# Designing a helical minibinder against a HicB family antitoxin

The surface that the starting binder covers on its target, a HicB family antitoxin from a toxin-antitoxin system, is a largely helical stretch at the C-terminal end of the sequence. Leucines and alanines form a nonpolar stripe along it, bordered by lysines and acidic residues.

Target sequence, possibly one domain of the protein: MAKQTTVRLPEELADHAEAVARVKGTSVNQLIVDSLSAEIDRVRADKDFTQRAKRLLERDKELLERLAK

Starting binder, 91 residues: SGEIVDYSVGELRRMVARLKQLRRQLRRVRTMRQLKVVVRGTLVVLRMILRANTDPDDEEKRRLIFRVMQMLLRLSRDIHQLAAEIRAREQ

The predicted pose of the binder on its target:
């Protein structure tokens, strides 16, 4: 279910978004949705990857310490 | 473990350079003694990165932290593979 949210854009950004949407054959709304989705995915993937990598490295630290003896 | 450290871009780049050096050194390892030198060097970098602020305010820092972590995960795997090969030859 879509949720309506009101966003205020700087005038020059809004004008550029309209031009870009027109050239691409899409709407400003769809351009915003796609851009936000990509940014949210990037942020979540970065944090998820980092946390998982840190846990794996903590395990590897213990194994490597035994090997160094 | 210990405290969280906000490493500089320069410090993170030096970690990457050190890991590249360790990877090159690993290719020349033939004995367990030589392997342990690489392992101890790897542990220094690993202990440092575990203390890193993983939510930095700088995109370049974030990319470098990911790079160091990825290099460490690969190096750890390669070290254990080589350790198994060396042990098999010494039996």
């Amino acid at each position: 279910m879509a949720k309506q949210t009101t966003v205020r854009l700087p005038e020059e950004l809004a004008d550029h978004a309209e031009a870009v949407a027109r050239v691409k054959g899409t709407s400003v709304n769809q351009l915003i949705v796609d851009s936000l989705s990509a940014e949210i995915d990037r942020v979540r993937a970065d944090k998820d990857f980092t946390q998982r990598a840190k846990r794996l490295l903590e395990r590897d630290k213990e194994l490597l310490e035994r090997l160094a003896k | 473990s210990g405290e969280i450290v906000d490493y500089s871009v320069g410090e993170l780049r030096r970690m990457v350079a050190r890991l590249k050096q360790l990877r090159r050194q690993l290719r020349r390892v033939r004995t367990m003694r030589q392997l342990k030198v690489v392992v101890r060097g790897t542990l220094v970098v690993l202990r440092m990165i575990l203390r890193a602020n993983t939510d930095p305010d700088d995109e370049e820092k974030r990319r470098l932290i990911f790079r160091v972590m990825q290099m460490l995960l690969r190096l750890s795997r390669d070290i254990h593979q080589l350790a198994a090969e060396i042990r098999a030859r010494e039996q």

Every structure and outcome below is computed, so changes in binding are predictions and have not been measured experimentally.

The binder engages the target mainly through its second and third helices. From the second, Val39, Leu43, Leu46 and Leu50 follow the target from Ala68 back to Leu57. From the third, Phe66, Met69, Leu73, Ile79, His80 and Ala83 cover it from Phe49 to Leu67, while Ser76 hydrogen bonds to target Asp60. Each trial makes one change to the baseline, the best design so far, and is compared with it.

## Trial 1. Leu35Phe

Leu35Phe, in the binder's second helix, is predicted to be neutral. The leucine only grazes target Leu67, and the larger aromatic ring does no more. Binder His80 gains packing against Leu67, without evident benefit. The starting design remains the baseline.

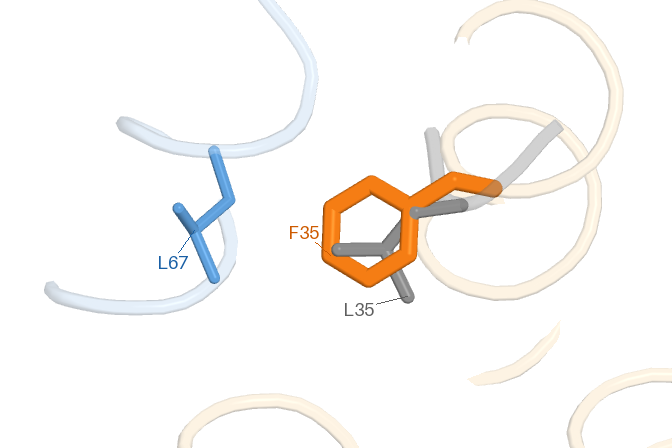
Leu35Phe beside target Leu67, with the old binder superposed on the new pose, the old side chain gray, the new one orange and target residues blue. These views use one predicted model apiece and draw its polar contacts as dashes; a bond that most other predictions lack is treated as absent in the text.

## Trial 2. Glu3Pro

The prediction for Glu3Pro, in the binder's N-terminal loop, is also neutral. Neither residue keeps any contact with the target, so removing a charge and stiffening the backbone here probably matter little. Binder Leu50 loses its packing on target Leu57 at no apparent cost. Glu3 is kept.

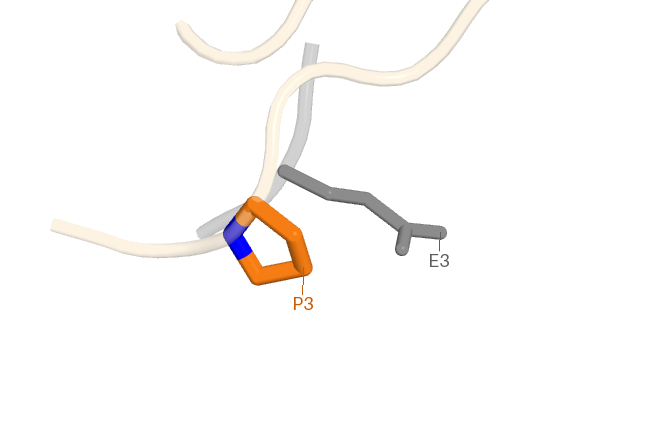
Glu3Pro, with no target residue near enough to draw.

## Trial 3. Asp55Ala

Asp55Ala, in the loop between the binder's second and third helices, has no appreciable predicted effect. Aspartate and alanine both merely brush target Lys47, which suggests that the negative charge contributes little in this design. Binder Leu50 picks up packing on target Lys54, but the baseline stands.

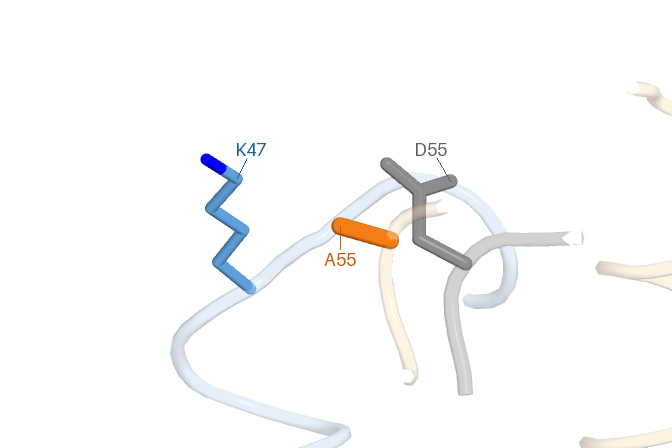
Asp55Ala and target Lys47.

## Trial 4. Met32Phe

In the second helix, Met32Phe is predicted to be neutral and is not adopted. Both side chains make only glancing contact with target Leu67. As at binder position 35, an aromatic ring seems to lie too far toward the edge of the interface to bury useful surface.

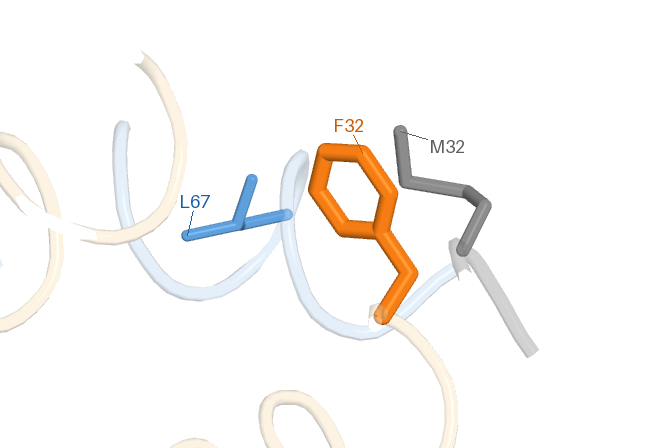
Met32Phe and target Leu67.

## Trial 5. Asp55Glu

Asp55Glu leaves predicted binding essentially unchanged. Glutamate carries the same charge on a longer side chain, yet its contact with target Lys47 is just as marginal. On this baseline, the loop position appears indifferent to both charge and reach, and the aspartate stays.

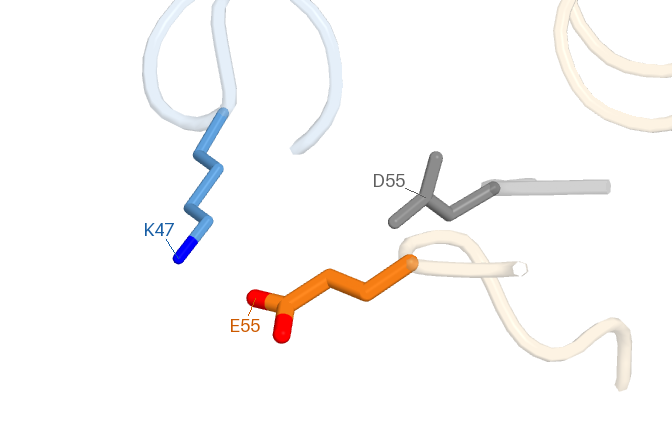
Asp55Glu and target Lys47.

## Trial 6. Glu59Gln

Glu59Gln, early in the binder's third helix, is computed to be neutral. The amide preserves the side chain's shape while removing its charge, but neither form engages the target consistently. The baseline is still the starting design.

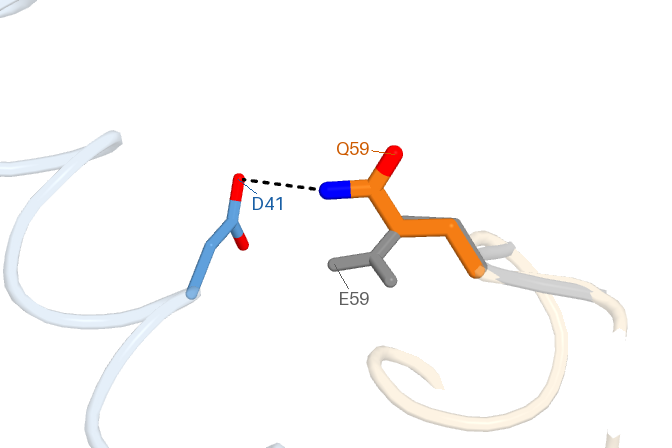
Glu59Gln and target Asp41, with the old binder superposed on the new pose.

## Trial 7. Arg74Asn

Arg74Asn, in the third helix, is predicted to be beneficial and enters the baseline. The contacts do not explain the gain: neither residue has a lasting contact with the target, and neighbouring binder Leu73 even loses its packing on target Leu56. Removing a positive charge from an arginine-rich binder might act indirectly, but this is conjecture.

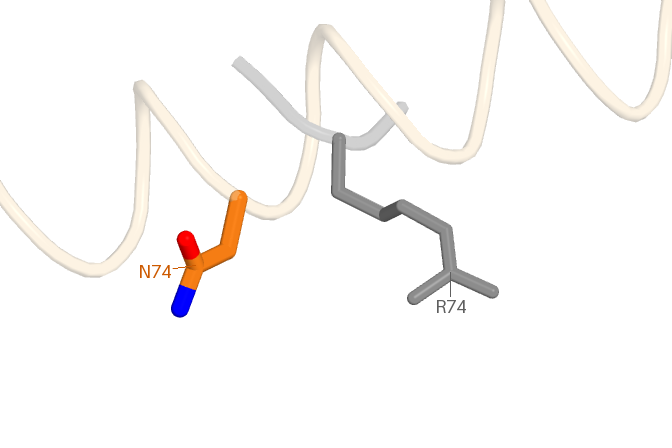
Arg74Asn, with no target residue within drawing range.

## Trial 8. Leu46Trp

Leu46Trp, in the second helix, is predicted to be deleterious. The leucine packs against target Asp60 and Lys61. Tryptophan keeps those partners, reaches Leu57 and Leu64, and hydrogen bonds to the backbone of Leu57.

Its neighbours fare less well. Binder Ser76 loses both its hydrogen bond and its packing with target Asp60, binder Leu43 leaves target Lys61, and binder Arg47 comes close to that lysine's like charge. The bulky indole probably makes its own contacts by disturbing an existing fit. Leu46 is retained.

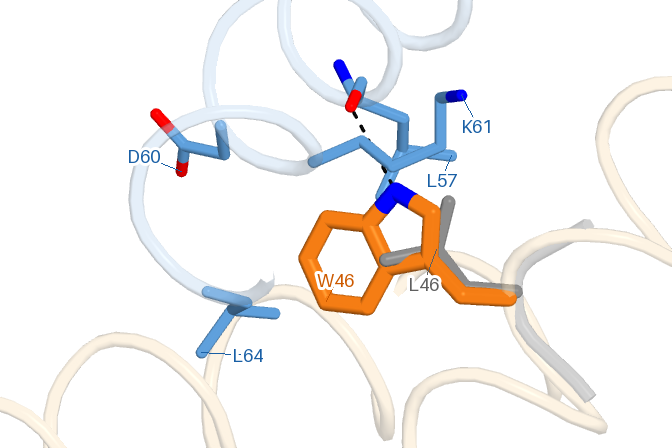
Leu46Trp among target Leu57, Asp60, Lys61 and Leu64.

## Trial 9. Leu73Tyr

The predicted effect of Leu73Tyr, in the third helix, is deleterious, so the leucine stays. It packs on target Leu57, whereas tyrosine only skims Leu57 and Asp60. Binder Ser76 again loses its hydrogen bond to Asp60, and new contacts from binder Leu50, Ala52 and Thr54 to target Lys54 do not compensate. A rigid ring with a polar tip seems a poor match for this nonpolar patch.

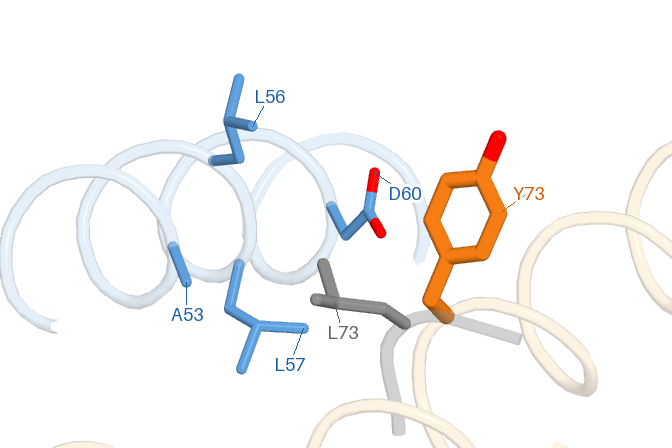
Leu73Tyr with target Ala53, Leu56, Leu57 and Asp60.

## Trial 10. Leu50Tyr

Leu50Tyr, late in the second helix, is likewise predicted to be deleterious. The leucine packs against target Leu57, Glu58 and Lys61, and its backbone hydrogen bonds to Lys54. Tyrosine retains only the packing on Glu58. The ring probably cannot settle between the long charged side chains as a compact aliphatic group does, and the change is discarded.

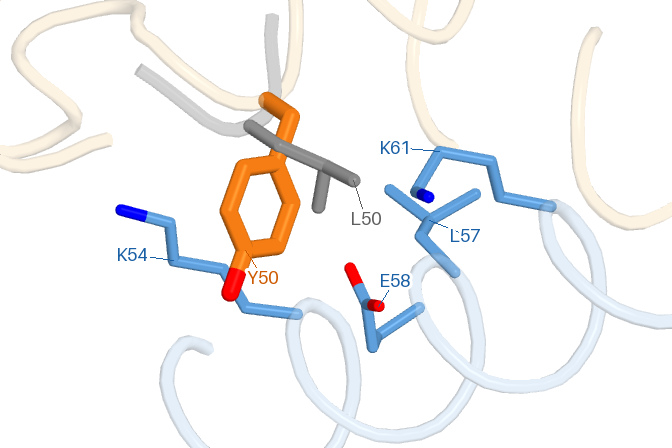
Leu50Tyr with target Lys54, Leu57, Glu58 and Lys61.

## Trial 11. Leu50Ile

At the same position, Leu50Ile is predicted to be neutral. Isoleucine gives up target Leu57 but preserves the packing on Glu58 and Lys61 and the backbone hydrogen bond to Lys54. The tyrosine's penalty is therefore more plausibly due to its size and shape than to the loss of Leu57 alone. The baseline keeps Leu50.

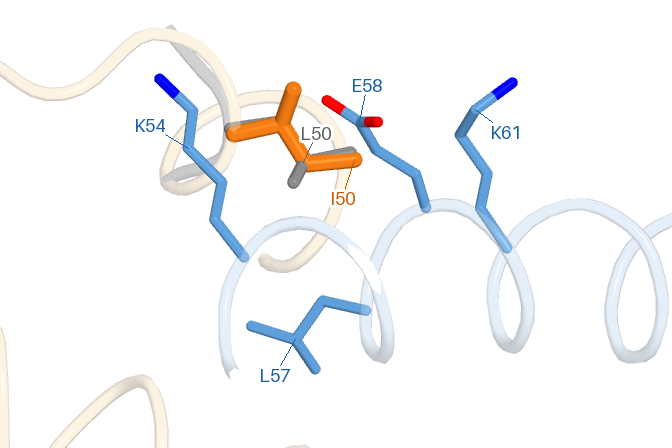
Leu50Ile with target Lys54, Leu57, Glu58 and Lys61.

## Trial 12. Gln70Met

For Gln70Met, in the third helix, the prediction is beneficial. Glutamine has no stable target contact, whereas methionine packs on target Phe49. Binder Phe66 also gains target Ile40, and binder Leu73 recovers target Leu56, although the backbone hydrogen bond from binder Leu50 to target Lys54 is lost.

A flexible nonpolar side chain suits an aromatic face, and here it probably joins Phe66 and Leu73 into a more continuous hydrophobic surface. The baseline now carries both Asn74 and Met70.

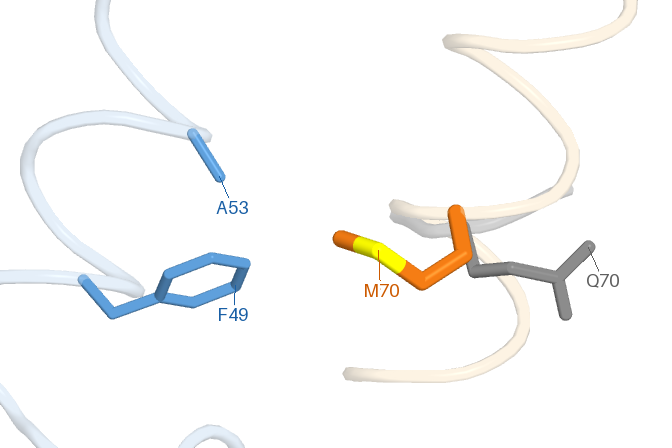
Gln70Met beside target Phe49 and Ala53.

## Trial 13. Phe66Lys

One helical turn earlier, Phe66Lys is predicted to be deleterious. The phenylalanine packs against target Ile40, Val43, Arg44 and Phe49. Lysine hydrogen bonds to the backbone of Arg44, Ala45 and Asp46 and packs on Arg44, Ala45 and Phe49, but abandons Ile40 and Val43. Binder Arg63 also loses target Arg44, while binder Leu73 gains target Ala53.

Hydrogen bonds that water could equally supply apparently do not repay the loss of a buried aromatic ring. Phe66 remains.

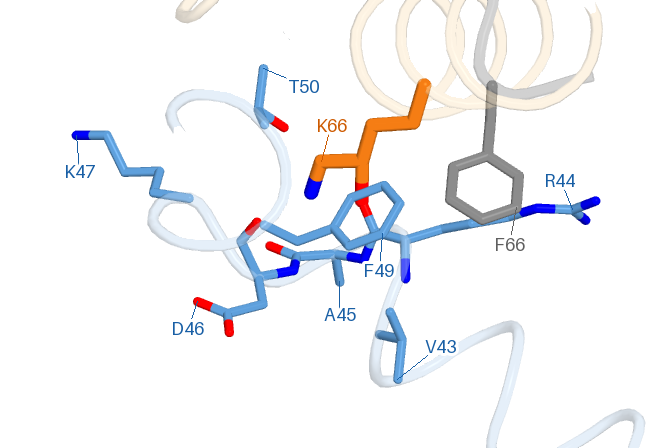
Phe66Lys with target Val43, Arg44, Ala45, Asp46, Lys47, Phe49 and Thr50.

## Trial 14. Leu46Ile

Leu46Ile, in the second helix, makes no clear predicted difference and is not carried forward. Both isomers pack on target Lys61, and binder Leu50 adds packing on target Lys54. Together with the tryptophan result, this suggests that position 46 tolerates different branching more readily than extra bulk.

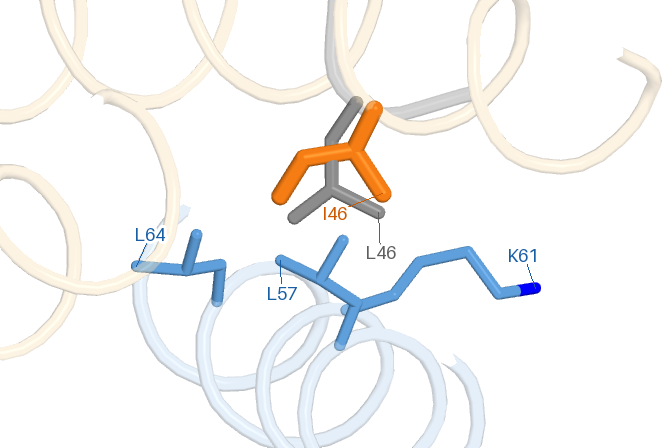
Leu46Ile with target Leu57, Lys61 and Leu64.

## Trial 15. Ser1His

At the binder's N-terminus, Ser1His is predicted to be neutral. Serine makes a faint contact with target Lys54, and histidine has no persistent partner. This end of the chain seems to contribute little, and the baseline is unaltered.

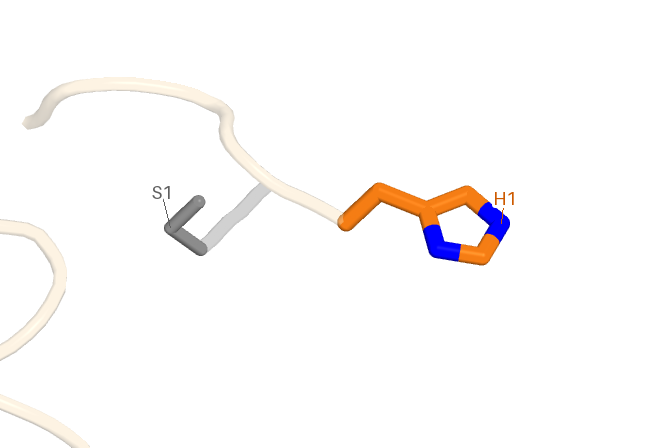
Ser1His, with the old binder superposed on the new pose and no target residue near enough to draw.

## Trial 16. Arg47Leu

Arg47Leu, in the second helix, is neutral in the prediction. It trades a salt bridge with target Glu65 for packing on target Lys61. Binder Leu46 gains target Asp60, while binder Leu50 loses Lys61. Either the salt bridge is worth little, as is common for exposed ion pairs, or the new packing offsets its loss. Arg47 is kept.

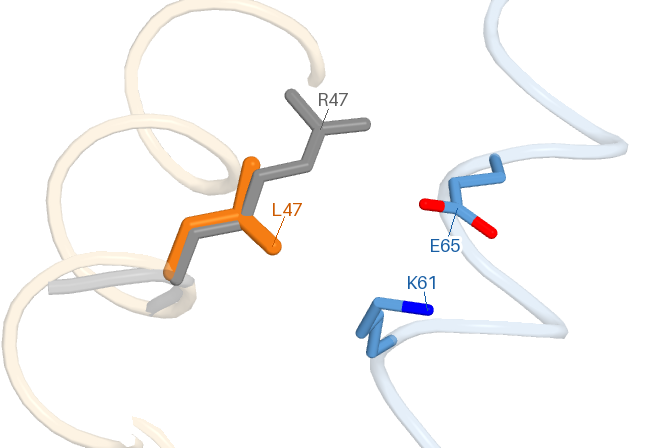
Arg47Leu with target Lys61 and Glu65.

## Trial 17. Ile79Val

The predicted outcome of Ile79Val, in the third helix, is neutral. Valine is shorter by one carbon but still packs against target Leu64, so the extra reach appears dispensable. Ile79 stays in the baseline.

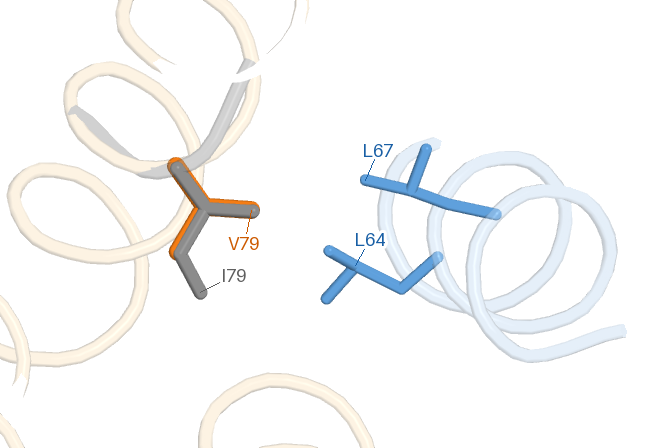
Ile79Val with target Leu64 and Leu67.

## The best design and what the target favors

The best design is that of trial 12, combining Arg74Asn and Gln70Met. It is predicted to be far better than the starting binder, and its interface is modelled with confidence.

Final sequence: SGEIVDYSVGELRRMVARLKQLRRQLRRVRTMRQLKVVVRGTLVVLRMILRANTDPDDEEKRRLIFRVMMMLLNLSRDIHQLAAEIRAREQ

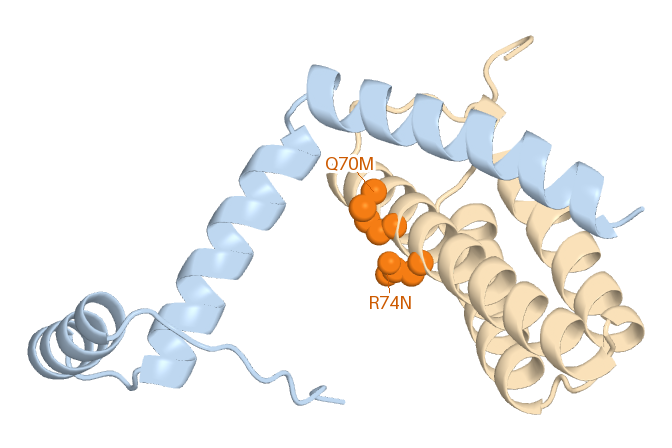
The whole final complex, with the target pale blue, the binder pale orange and the side chains that differ from the start as orange spheres.

The predictions favor continuous hydrophobic cover along the target's helical surface. At one end, an aromatic residue at binder position 66 and methionine at 70 cover target Phe49, with the ring also reaching Ile40 and Val43. In the middle, medium-sized aliphatic side chains suit binder positions 46, 50 and 73, facing target Leu56, Leu57 and Lys61. Leucine or isoleucine serves at 46 and 50, and isoleucine or valine at 79, against target Leu64. Binder Val39, Leu43, Met69, His80 and Ala83 complete the packing, while Lys36 and Arg40 hydrogen bond to the target's terminal backbone, though none of these was varied.

Among polar positions, asparagine is favored over arginine at binder position 74, for reasons that remain unclear. The hydrogen bond from binder Ser76 to target Asp60 may be worth preserving, since two deleterious changes break it, but its contribution was never isolated. The salt bridge from binder Arg47 to target Glu65 appears replaceable. Binder Asp55 pairs with target Lys47 in the final model, but was varied only before that bridge formed.

The predictions disfavor tryptophan at binder position 46, tyrosine at 50 or 73, and lysine at 66, even where these create new contacts. They favor instead compact aliphatic side chains in the middle of the interface and fuller nonpolar packing around target Phe49.